# A nanobody against a RelE-family toxin

The surface this nanobody covers combines a helical face, bearing both charged and hydrophobic side chains, with neighboring strands and the target's N-terminal loop. The target is a RelE-family toxin from a Parasutterella toxin-antitoxin system.

Target sequence: MPRYEIYFFSEDVRLGIEAMPLKIRARLKYLLDKMEVFGSDLGEPHTKTLTGYPGLFEVRAKAAGGNGRVFYCTKVGREIWLLHSIIKKTQKTPKGDLEIAYNRLKELKSGN

Starting nanobody: QVQLVESGGGLVQAGGSLRLSCAASGYTSDISKYGWFRQAPGKEREGVAAMILDTGTLLYADSVKGRFTISRDKGKNTVYLQMDSLKPEDTATYYCAARLRTDRRSGFTHWGQGTQVTVSS

Modelled complex:
Amino acid sequence: MPRYEIYFFSEDVRLGIEAMPLKIRARLKYLLDKMEVFGSDLGEPHTKTLTGYPGLFEVRAKAAGGNGRVFYCTKVGREIWLLHSIIKKTQKTPKGDLEIAYNRLKELKSGN
Amino acid sequence: QVQLVESGGGLVQAGGSLRLSCAASGYTSDISKYGWFRQAPGKEREGVAAMILDTGTLLYADSVKGRFTISRDKGKNTVYLQMDSLKPEDTATYYCAARLRTDRRSGFTHWGQGTQVTVSS
């Protein structure tokens, strides 16, 4: 039976998310729970695509204490892979973080 | 080692109400989430509502908000879906699903066999 499953690309992704402020982590957990029920595309303002990075998405956990972002992709339509996380200090996502996430997407999609 | 059995489906006129029940048996203390899903002919299964037991969080699809209510008996073995203001678009087979605390993979891992809901215009 097809179901939405959430995976971490690596241990450091999991640890980075666990290091987020408590309110942001709780908001993120809520959004990930929604993805397990309703699918990986929750729509704005919760999720969005990233221009210039085909197949890369972000989920936005906005709460007291900051603005958490987790970059993710899908594999076979129902696997949700968490690739990289940040706490956003400005409106723009740093290019370096986008490149980290996208390189991990490409590694995952290469079929190794 | 959890079994889920849905009941309460049937035929109802648009605007009417139905209450679905999901009786859980087996090692039910391991259940961490309940979900209601539905599937109409020719369509993919979609989520309708869910209950996250450790936080009490309730989730609803946008299409059912304000009309459907998920609840649980304090005896802990039965989850309900109260469906009010039913529309023909709600016609589907409704499935109860559960996730266990001990599951190593995310998502809903245990499923009932479903109960049919038909809403006539």
């Amino acid at each position: 039976m097809p179901r939405y499953e959430i995976y971490f690309f690596s241990e450091d992704v999991r640890l980075g998310i666990e290091a987020m402020p408590l309110k942001i982590r709780a908001r993120l957990k809520y959004l990930l729970d929604k993805m397990e029920v309703f699918g990986s595309d929750l729509g704005e303002p919760h999720t969005k695509t990233l221009t210039g990075y085909p197949g890369l998405f972000e989920v936005r956990a906005k709460a007291a204490g900051g603005n958490g972002r987790v970059f993710y992709c899908t594999k076979v339509g129902r696997e949700i892979w968490l690739l990289h996380s940040i706490i956003k200090k400005t409106q723009k996502t740093p290019k370096g973080d986008l490149e980290i996430a996208y390189n991990r997407l490409k590694e995952l999609k290469s079929g190794n | 080692q959890v079994q889920l059995v849905e009941s309460g489906g049937g035929l109802v006129q648009a605007g009417g109400s139905l209450r679905l029940s999901c009786a859980a048996s087996g090692y039910t203390s391991d259940i961490s989430k309940y979900g209601w899903f539905r599937q109409a002919p020719g369509k993919e299964r979609e989520g309708v509502a869910a209950m996250i037991l450790d936080t009490g969080t309730l989730l609803y699809a946008d299409s059912v908000k304000g009309r459907f209510t998920i609840s649980r008996d304090k005896g802990k073995n039965t989850v309900y879906l109260q469906m009010d203001s039913l529309k023909p678009e709600d016609t589907a087979t409704y499935y109860c699903a559960a996730r266990l605390r001990t599951d190593r993979r995310s998502g809903f891992t245990h499923w009932g066999q479903g109960t049919q809901v038909t809403v006539s215009s």

Numbering runs sequentially along each chain, without an antibody scheme. All complexes here are modeled, so the structures and the binding outcomes are predictions, not measurements.

At the outset, the binder's Lys33 forms salt bridges with target Asp33 and Glu36, while its CDR2 and framework cover Tyr30, Val37 and Phe38. CDR3 lies along the strand containing target Glu5 and Ile6. Each round makes substitutions in the binder and compares the result with the reference, the best design up to that point.

## Round 1: T57N+T102S+R104P

T57N+T102S+R104P comes out ahead of the starting design in the prediction and becomes the reference. In CDR2, Thr57 rests against target Tyr30, whereas Asn57 only grazes it. CDR3 positions 102 and 104 make no lasting contact before or after, but binder Phe108 gains packing against target Glu36, and Thr109 against target Arg3. Proline may help shape the loop, though no single substitution can be credited.

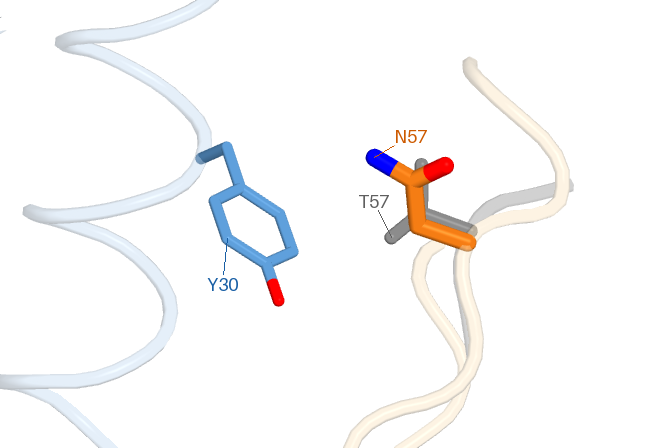
T57N beside target Tyr30, with the old side chain gray, the new one orange and target residues blue. In every panel, a dashed line is a polar contact in that particular model; the text goes by what most predictions agree on, which may be fewer bonds.

## Round 2: R99S+G107R+T109A

By the model, R99S+G107R+T109A is far less likely to bind. In the reference's CDR3, Arg99 brushes target Glu36, the Gly107 backbone hydrogen-bonds to that glutamate, and Thr109 lies against target Arg3. The variant has no reliable placement. Crowding at 107 is one possible cause.

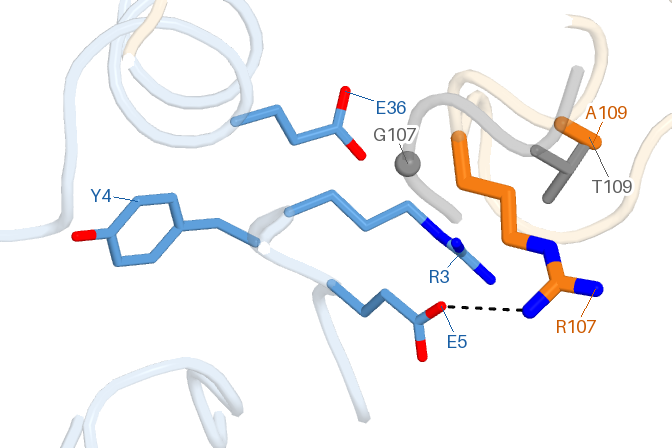
G107R and T109A with target Arg3, Tyr4, Glu5 and Glu36.

## Round 3: I52R+G107F+F108L

The prediction puts I52R+G107F+F108L far behind, with no dependable binding arrangement. Ile52 in the reference's CDR2 contacts target Asp33, and Phe108 covers target Glu36 and Val37. Leucine offers less surface for that packing, while positions 52 and 107 both gain bulk. These effects cannot be separated.

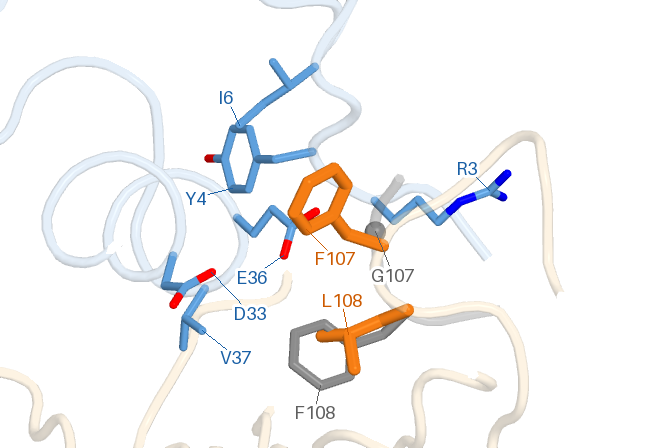
G107F and F108L, overlaid on the reference pose, with target Arg3, Glu36 and Val37.

## Round 4: R105Y

R105Y falls far behind in the prediction. In CDR3, Arg105 sits near the like-charged target Arg3. Tyrosine removes that pairing but only skims target Tyr7, and binder Thr109 loses its contact with Arg3. Here the ring seems to find little to replace the lost packing.

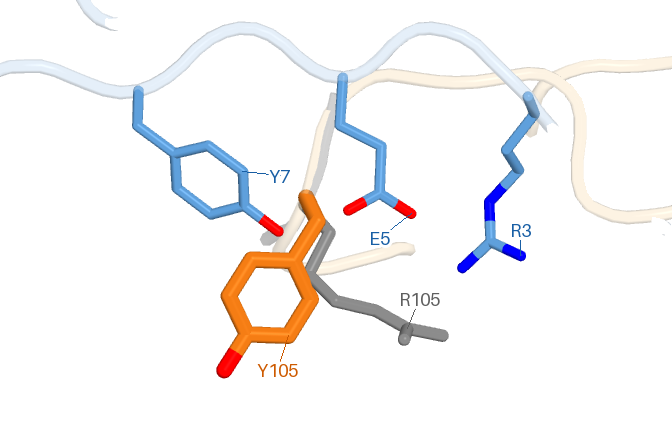
R105Y with target Arg3, Glu5 and Tyr7.

## Round 5: N57K

With N57K, modeled binding becomes much less likely. Lysine lies against target Tyr30, which asparagine hardly reaches, so the contacts do not explain the setback. More contact is not automatically better.

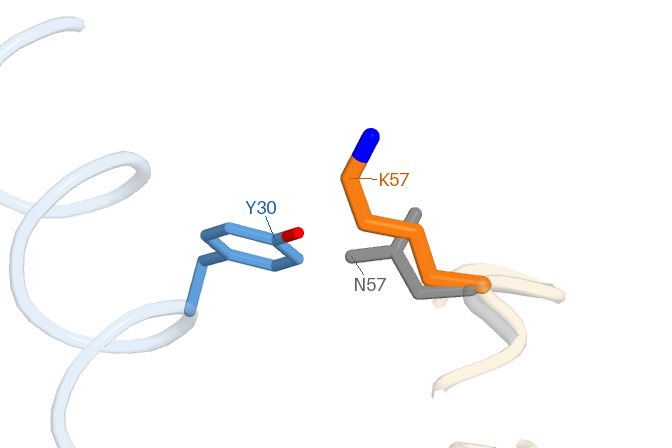
N57K beside target Tyr30.

## Round 6: K33R

K33R comes out well behind in the prediction. This CDR1 position keeps its salt bridges to target Asp33 and Glu36 and remains near target Lys29. Elsewhere, binder Arg99 gains a salt bridge to Glu36, Phe108 loses its packing there, and Lys65 approaches the like-charged target Lys34. The larger arginine may disturb its neighbors despite preserving the charge.

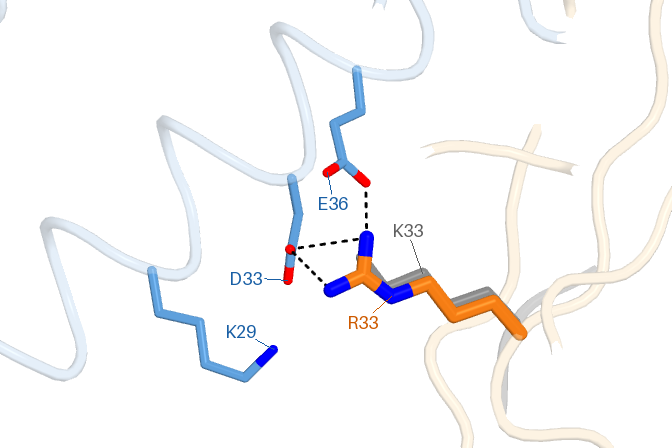
K33R with target Lys29, Asp33 and Glu36.

## Round 7: L59A+R105P+S106D

The model rates L59A+R105P+S106D far less likely to bind and cannot place it confidently. Leu59 in the reference's CDR2 spans target Tyr30, Asp33, Lys34 and Phe38, a reach alanine lacks. The variant also changes Arg105, near target Arg3, and Ser106, which hydrogen-bonds to the target Ile6 backbone. Any of these could contribute.

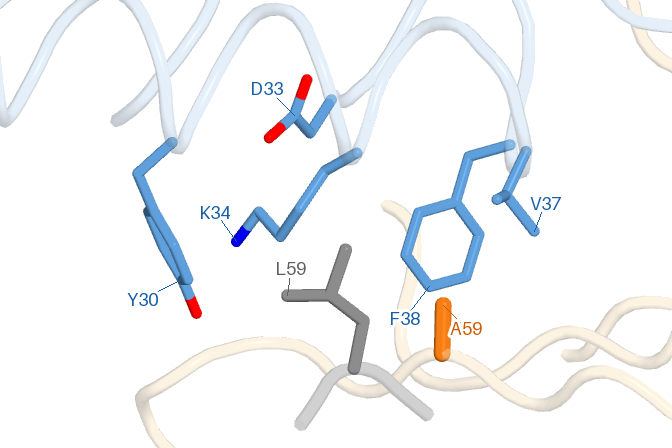
L59A with target Tyr30, Asp33, Lys34, Val37 and Phe38.

## Round 8: S29D

S29D comes out about level in the prediction, and the reference stays. Neither serine nor aspartate at this CDR1 position has a persistent target contact, which plausibly explains why the added charge matters little.

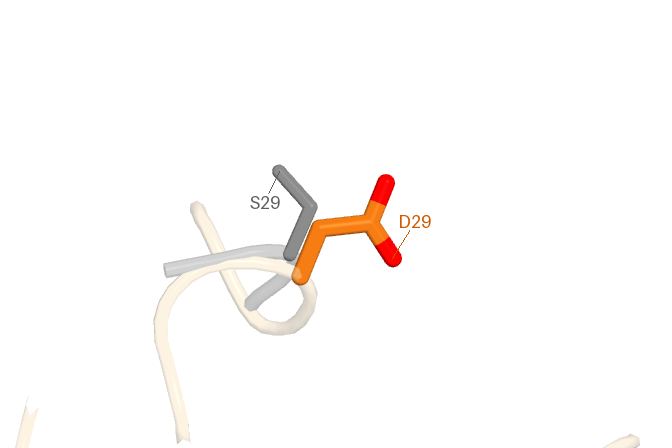
S29D, with no target residue close enough to draw.

## Round 9: S106D

On its own, S106D is far less likely to bind, by the model, and has no reliable pose. Ser106 nestles against target Ile6 and hydrogen-bonds to its backbone. Aspartate is larger, lacks the hydroxyl and would bring negative charge near target Glu36, all plausible liabilities in a snug site.

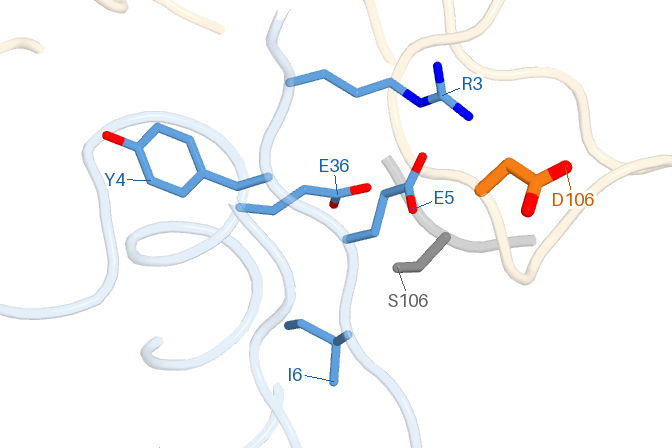
S106D with target Glu5, Ile6 and Glu36.

## Round 10: R99Q

R99Q moves ahead in the prediction and is carried forward in the new reference. Glutamine, like arginine, only brushes target Glu36, but binder Ser106 gains a backbone hydrogen bond to target Arg3. The benefit may be indirect, with a shorter, neutral side chain letting CDR3 settle differently.

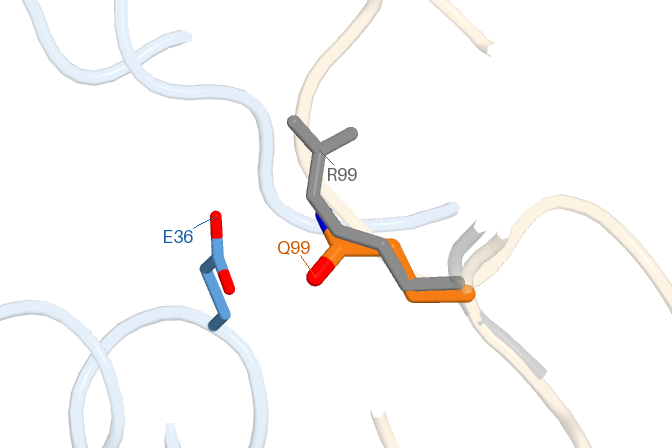
R99Q beside target Glu36.

## Round 11: G107F

G107F leaves the design far behind in the prediction, without a trustworthy placement. Gly107 brings its backbone close enough to hydrogen-bond with target Glu36. A phenyl ring probably cannot fit there, or the loop may need glycine's backbone flexibility.

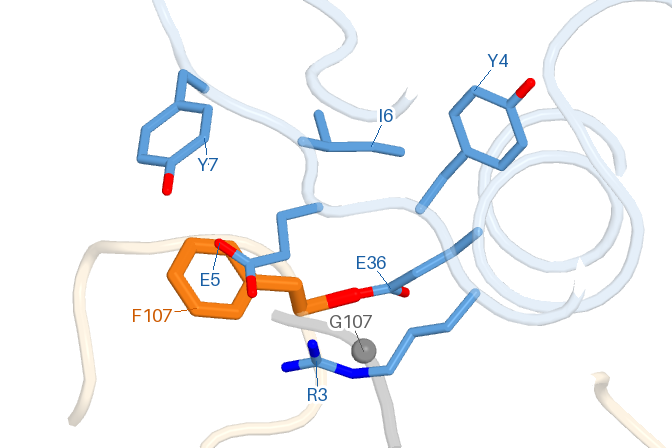
G107F with target Arg3, Tyr4, Ile6 and Glu36.

## Round 12: R105P

Binding is much less likely with R105P, according to the model, and no convincing complex forms. Proline removes the positive charge near target Arg3, but it also restricts the backbone and lacks an amide hydrogen. That probably suits a loop running alongside a strand poorly.

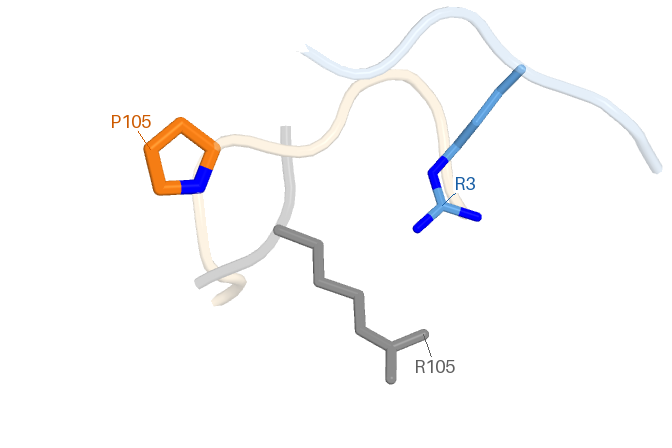
R105P, overlaid on the reference pose, near target Arg3.

## Round 13: S106Y

S106Y finishes far behind in the prediction, with its placement uncertain. Ser106 in the reference hydrogen-bonds with both target Arg3 and Ile6. Tyrosine retains a hydroxyl but holds it much farther out. Together with the aspartate result, this suggests room for only a small side chain.

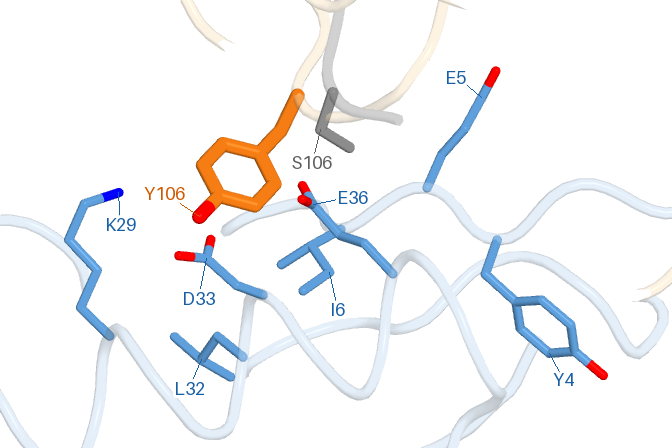
S106Y with target Tyr4, Ile6, Leu32 and Glu36.

## Round 14: L59Y+G107T+F108L

By the model, L59Y+G107T+F108L is far less likely to bind and has no settled pose. The substitutions enlarge the binder's Leu59 against target Tyr30 and Phe38, add a branched side chain beside Glu36, and shrink the cover over Val37. The damage cannot be assigned to any one of them.

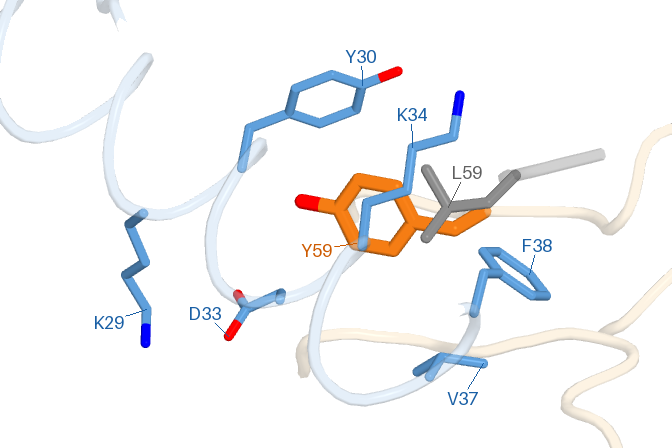
L59Y with target Tyr30, Asp33, Lys34 and Phe38.

## Round 15: K33A+I52Y+G107R

The prediction places K33A+I52Y+G107R far behind and yields no reliable complex. Alanine cannot make the binder lysine's salt bridges to target Asp33 and Glu36. Meanwhile, position 52 grows beside Asp33 and position 107 beside Glu36, so lost charge pairing and crowding are both candidates.

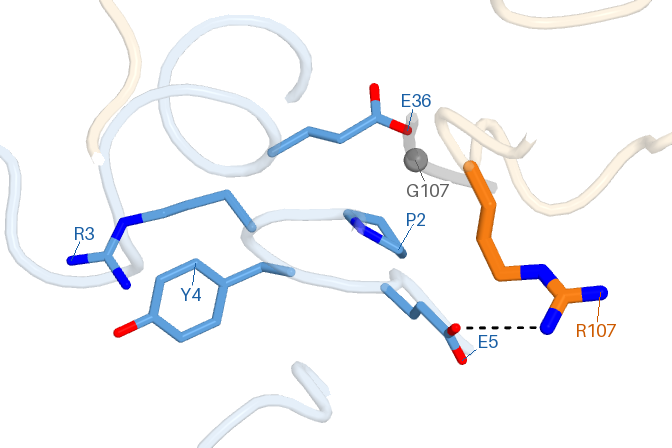
G107R with target Arg3, Tyr4, Glu5 and Glu36.

## Round 16: I52T

I52T is much less likely to bind, by the model. Threonine trades isoleucine's packing against target Asp33 for a hydrogen bond. Binder Ser106 gains packing on target Ile6 and a hydrogen bond to Glu36, but both it and Thr109 lose contact with target Arg3. The new polar contacts apparently do not repay those losses.

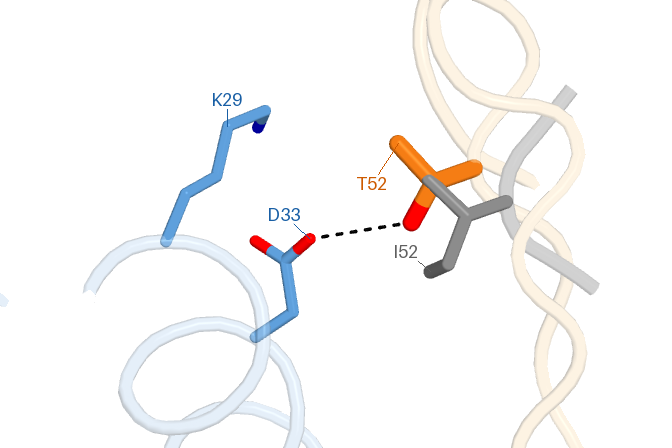
I52T with target Lys29 and Asp33.

## Round 17: R105Y

R105Y, now on the Gln99 background, comes out ahead in the prediction and becomes the reference. In place of arginine's proximity to target Arg3, Tyr105 packs against target Ile6 and Phe8 and forms a backbone-to-backbone hydrogen bond with Ile6. This appears to outweigh the lost hydrogen bonds from binder Ser106 to Ile6 and Gly107 to Glu36.

Only R99Q distinguishes this variant from the one in round 4. Gln99 may allow a loop arrangement in which the ring reaches hydrophobic partners.

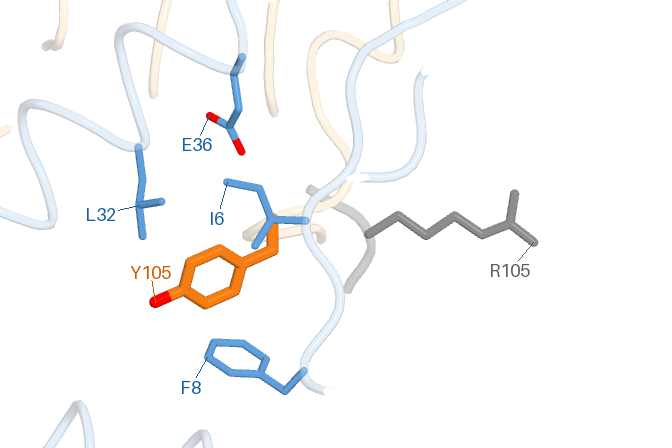
R105Y, with the old binder overlaid on the new pose, beside target Ile6, Phe8, Leu32 and Glu36.

## Round 18: A50Q+L59T+G107R

A50Q+L59T+G107R drops far behind in the prediction and cannot be placed with confidence. In the reference's CDR2, Ala50 meets target Val37 and Leu59 spans the helical face, so both replacements put polar groups into packing sites. Gly107 now only grazes target Arg3, Tyr4 and Glu36, but arginine may still crowd it. The individual effects are unresolved.

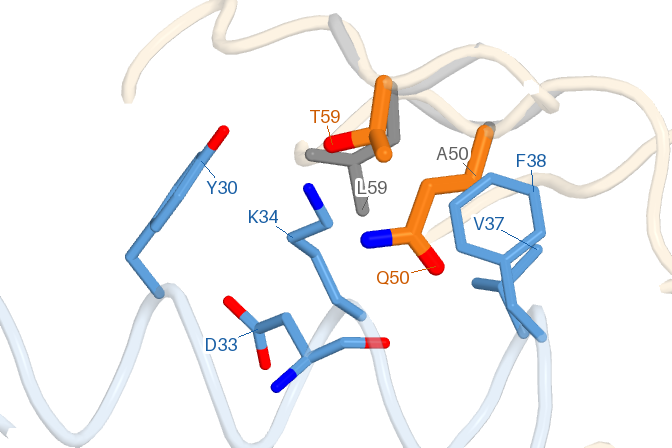
L59T and A50Q, overlaid on the reference pose, with target Tyr30, Lys34, Val37 and Phe38.

## Round 19: L100G+Y105R+T109S

The model finds L100G+Y105R+T109S less likely to bind. Position 100 in CDR3 has no steady contact either way. Arg105 gives up tyrosine's contacts with target Ile6 and Phe8, forms a salt bridge with Glu5, and lies against the like-charged Arg3. Ser109 hydrogen-bonds to Arg3 instead of packing on it.

Binder Asp54 gains a salt bridge to target Lys29, and Ser106 gains hydrogen bonds. However, binder Lys33 loses its bridge to target Asp33, and Phe108 its packing on Glu36. The exchange seems unfavorable overall, though no substitution is isolated.

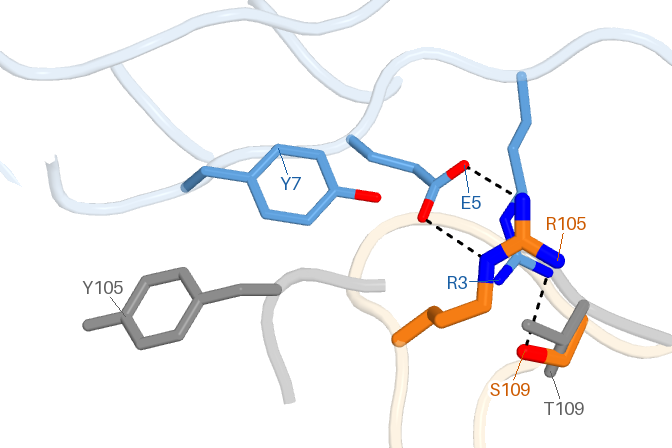
Y105R and T109S, with the old binder overlaid on the new pose, beside target Arg3, Glu5 and Tyr7.

## The final design

The best design is the round 17 reference, carrying T57N+R99Q+T102S+R104P+R105Y. It comes out far ahead of the start in the prediction, with a confidently modeled interface.

Final nanobody: QVQLVESGGGLVQAGGSLRLSCAASGYTSDISKYGWFRQAPGKEREGVAAMILDTGNLLYADSVKGRFTISRDKGKNTVYLQMDSLKPEDTATYYCAAQLRSDPYSGFTHWGQGTQVTVSS

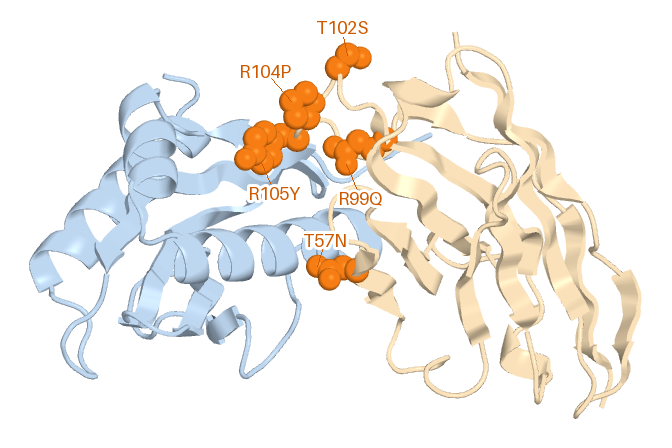
The final complex, with the target pale blue, the binder pale orange and side chains that differ from the start as orange spheres.

## What this target wants from a binder

On the helical face, the predictions favor binder Lys33 paired with target Asp33 and Glu36, surrounded by nonpolar packing. Ile52 meets Asp33, Leu59 and Ala61 reach Phe38, and Phe37, Ala50 and Phe108 cover Val37. At the margins, framework Glu44 pairs with target Arg78, while Arg45, Tyr95 and Trp111 contact target Met1. Several of these contacts are never tested individually.

Along the strand, the predictions favor aromatic Tyr105 against target Ile6 and Phe8, provided it is accompanied by neutral Gln99 rather than arginine. They also favor small residues at 106 and 107, with Thr109 retained against target Arg3.

They argue against arginine at binder position 33, threonine at 52, lysine at 57, proline at 105, and larger side chains at 106 or 107. Every variant replacing Gly107 falls far behind, although only phenylalanine is tried alone. An added salt bridge or hydrogen bond is no guarantee of better predicted binding when the surrounding packing is lost.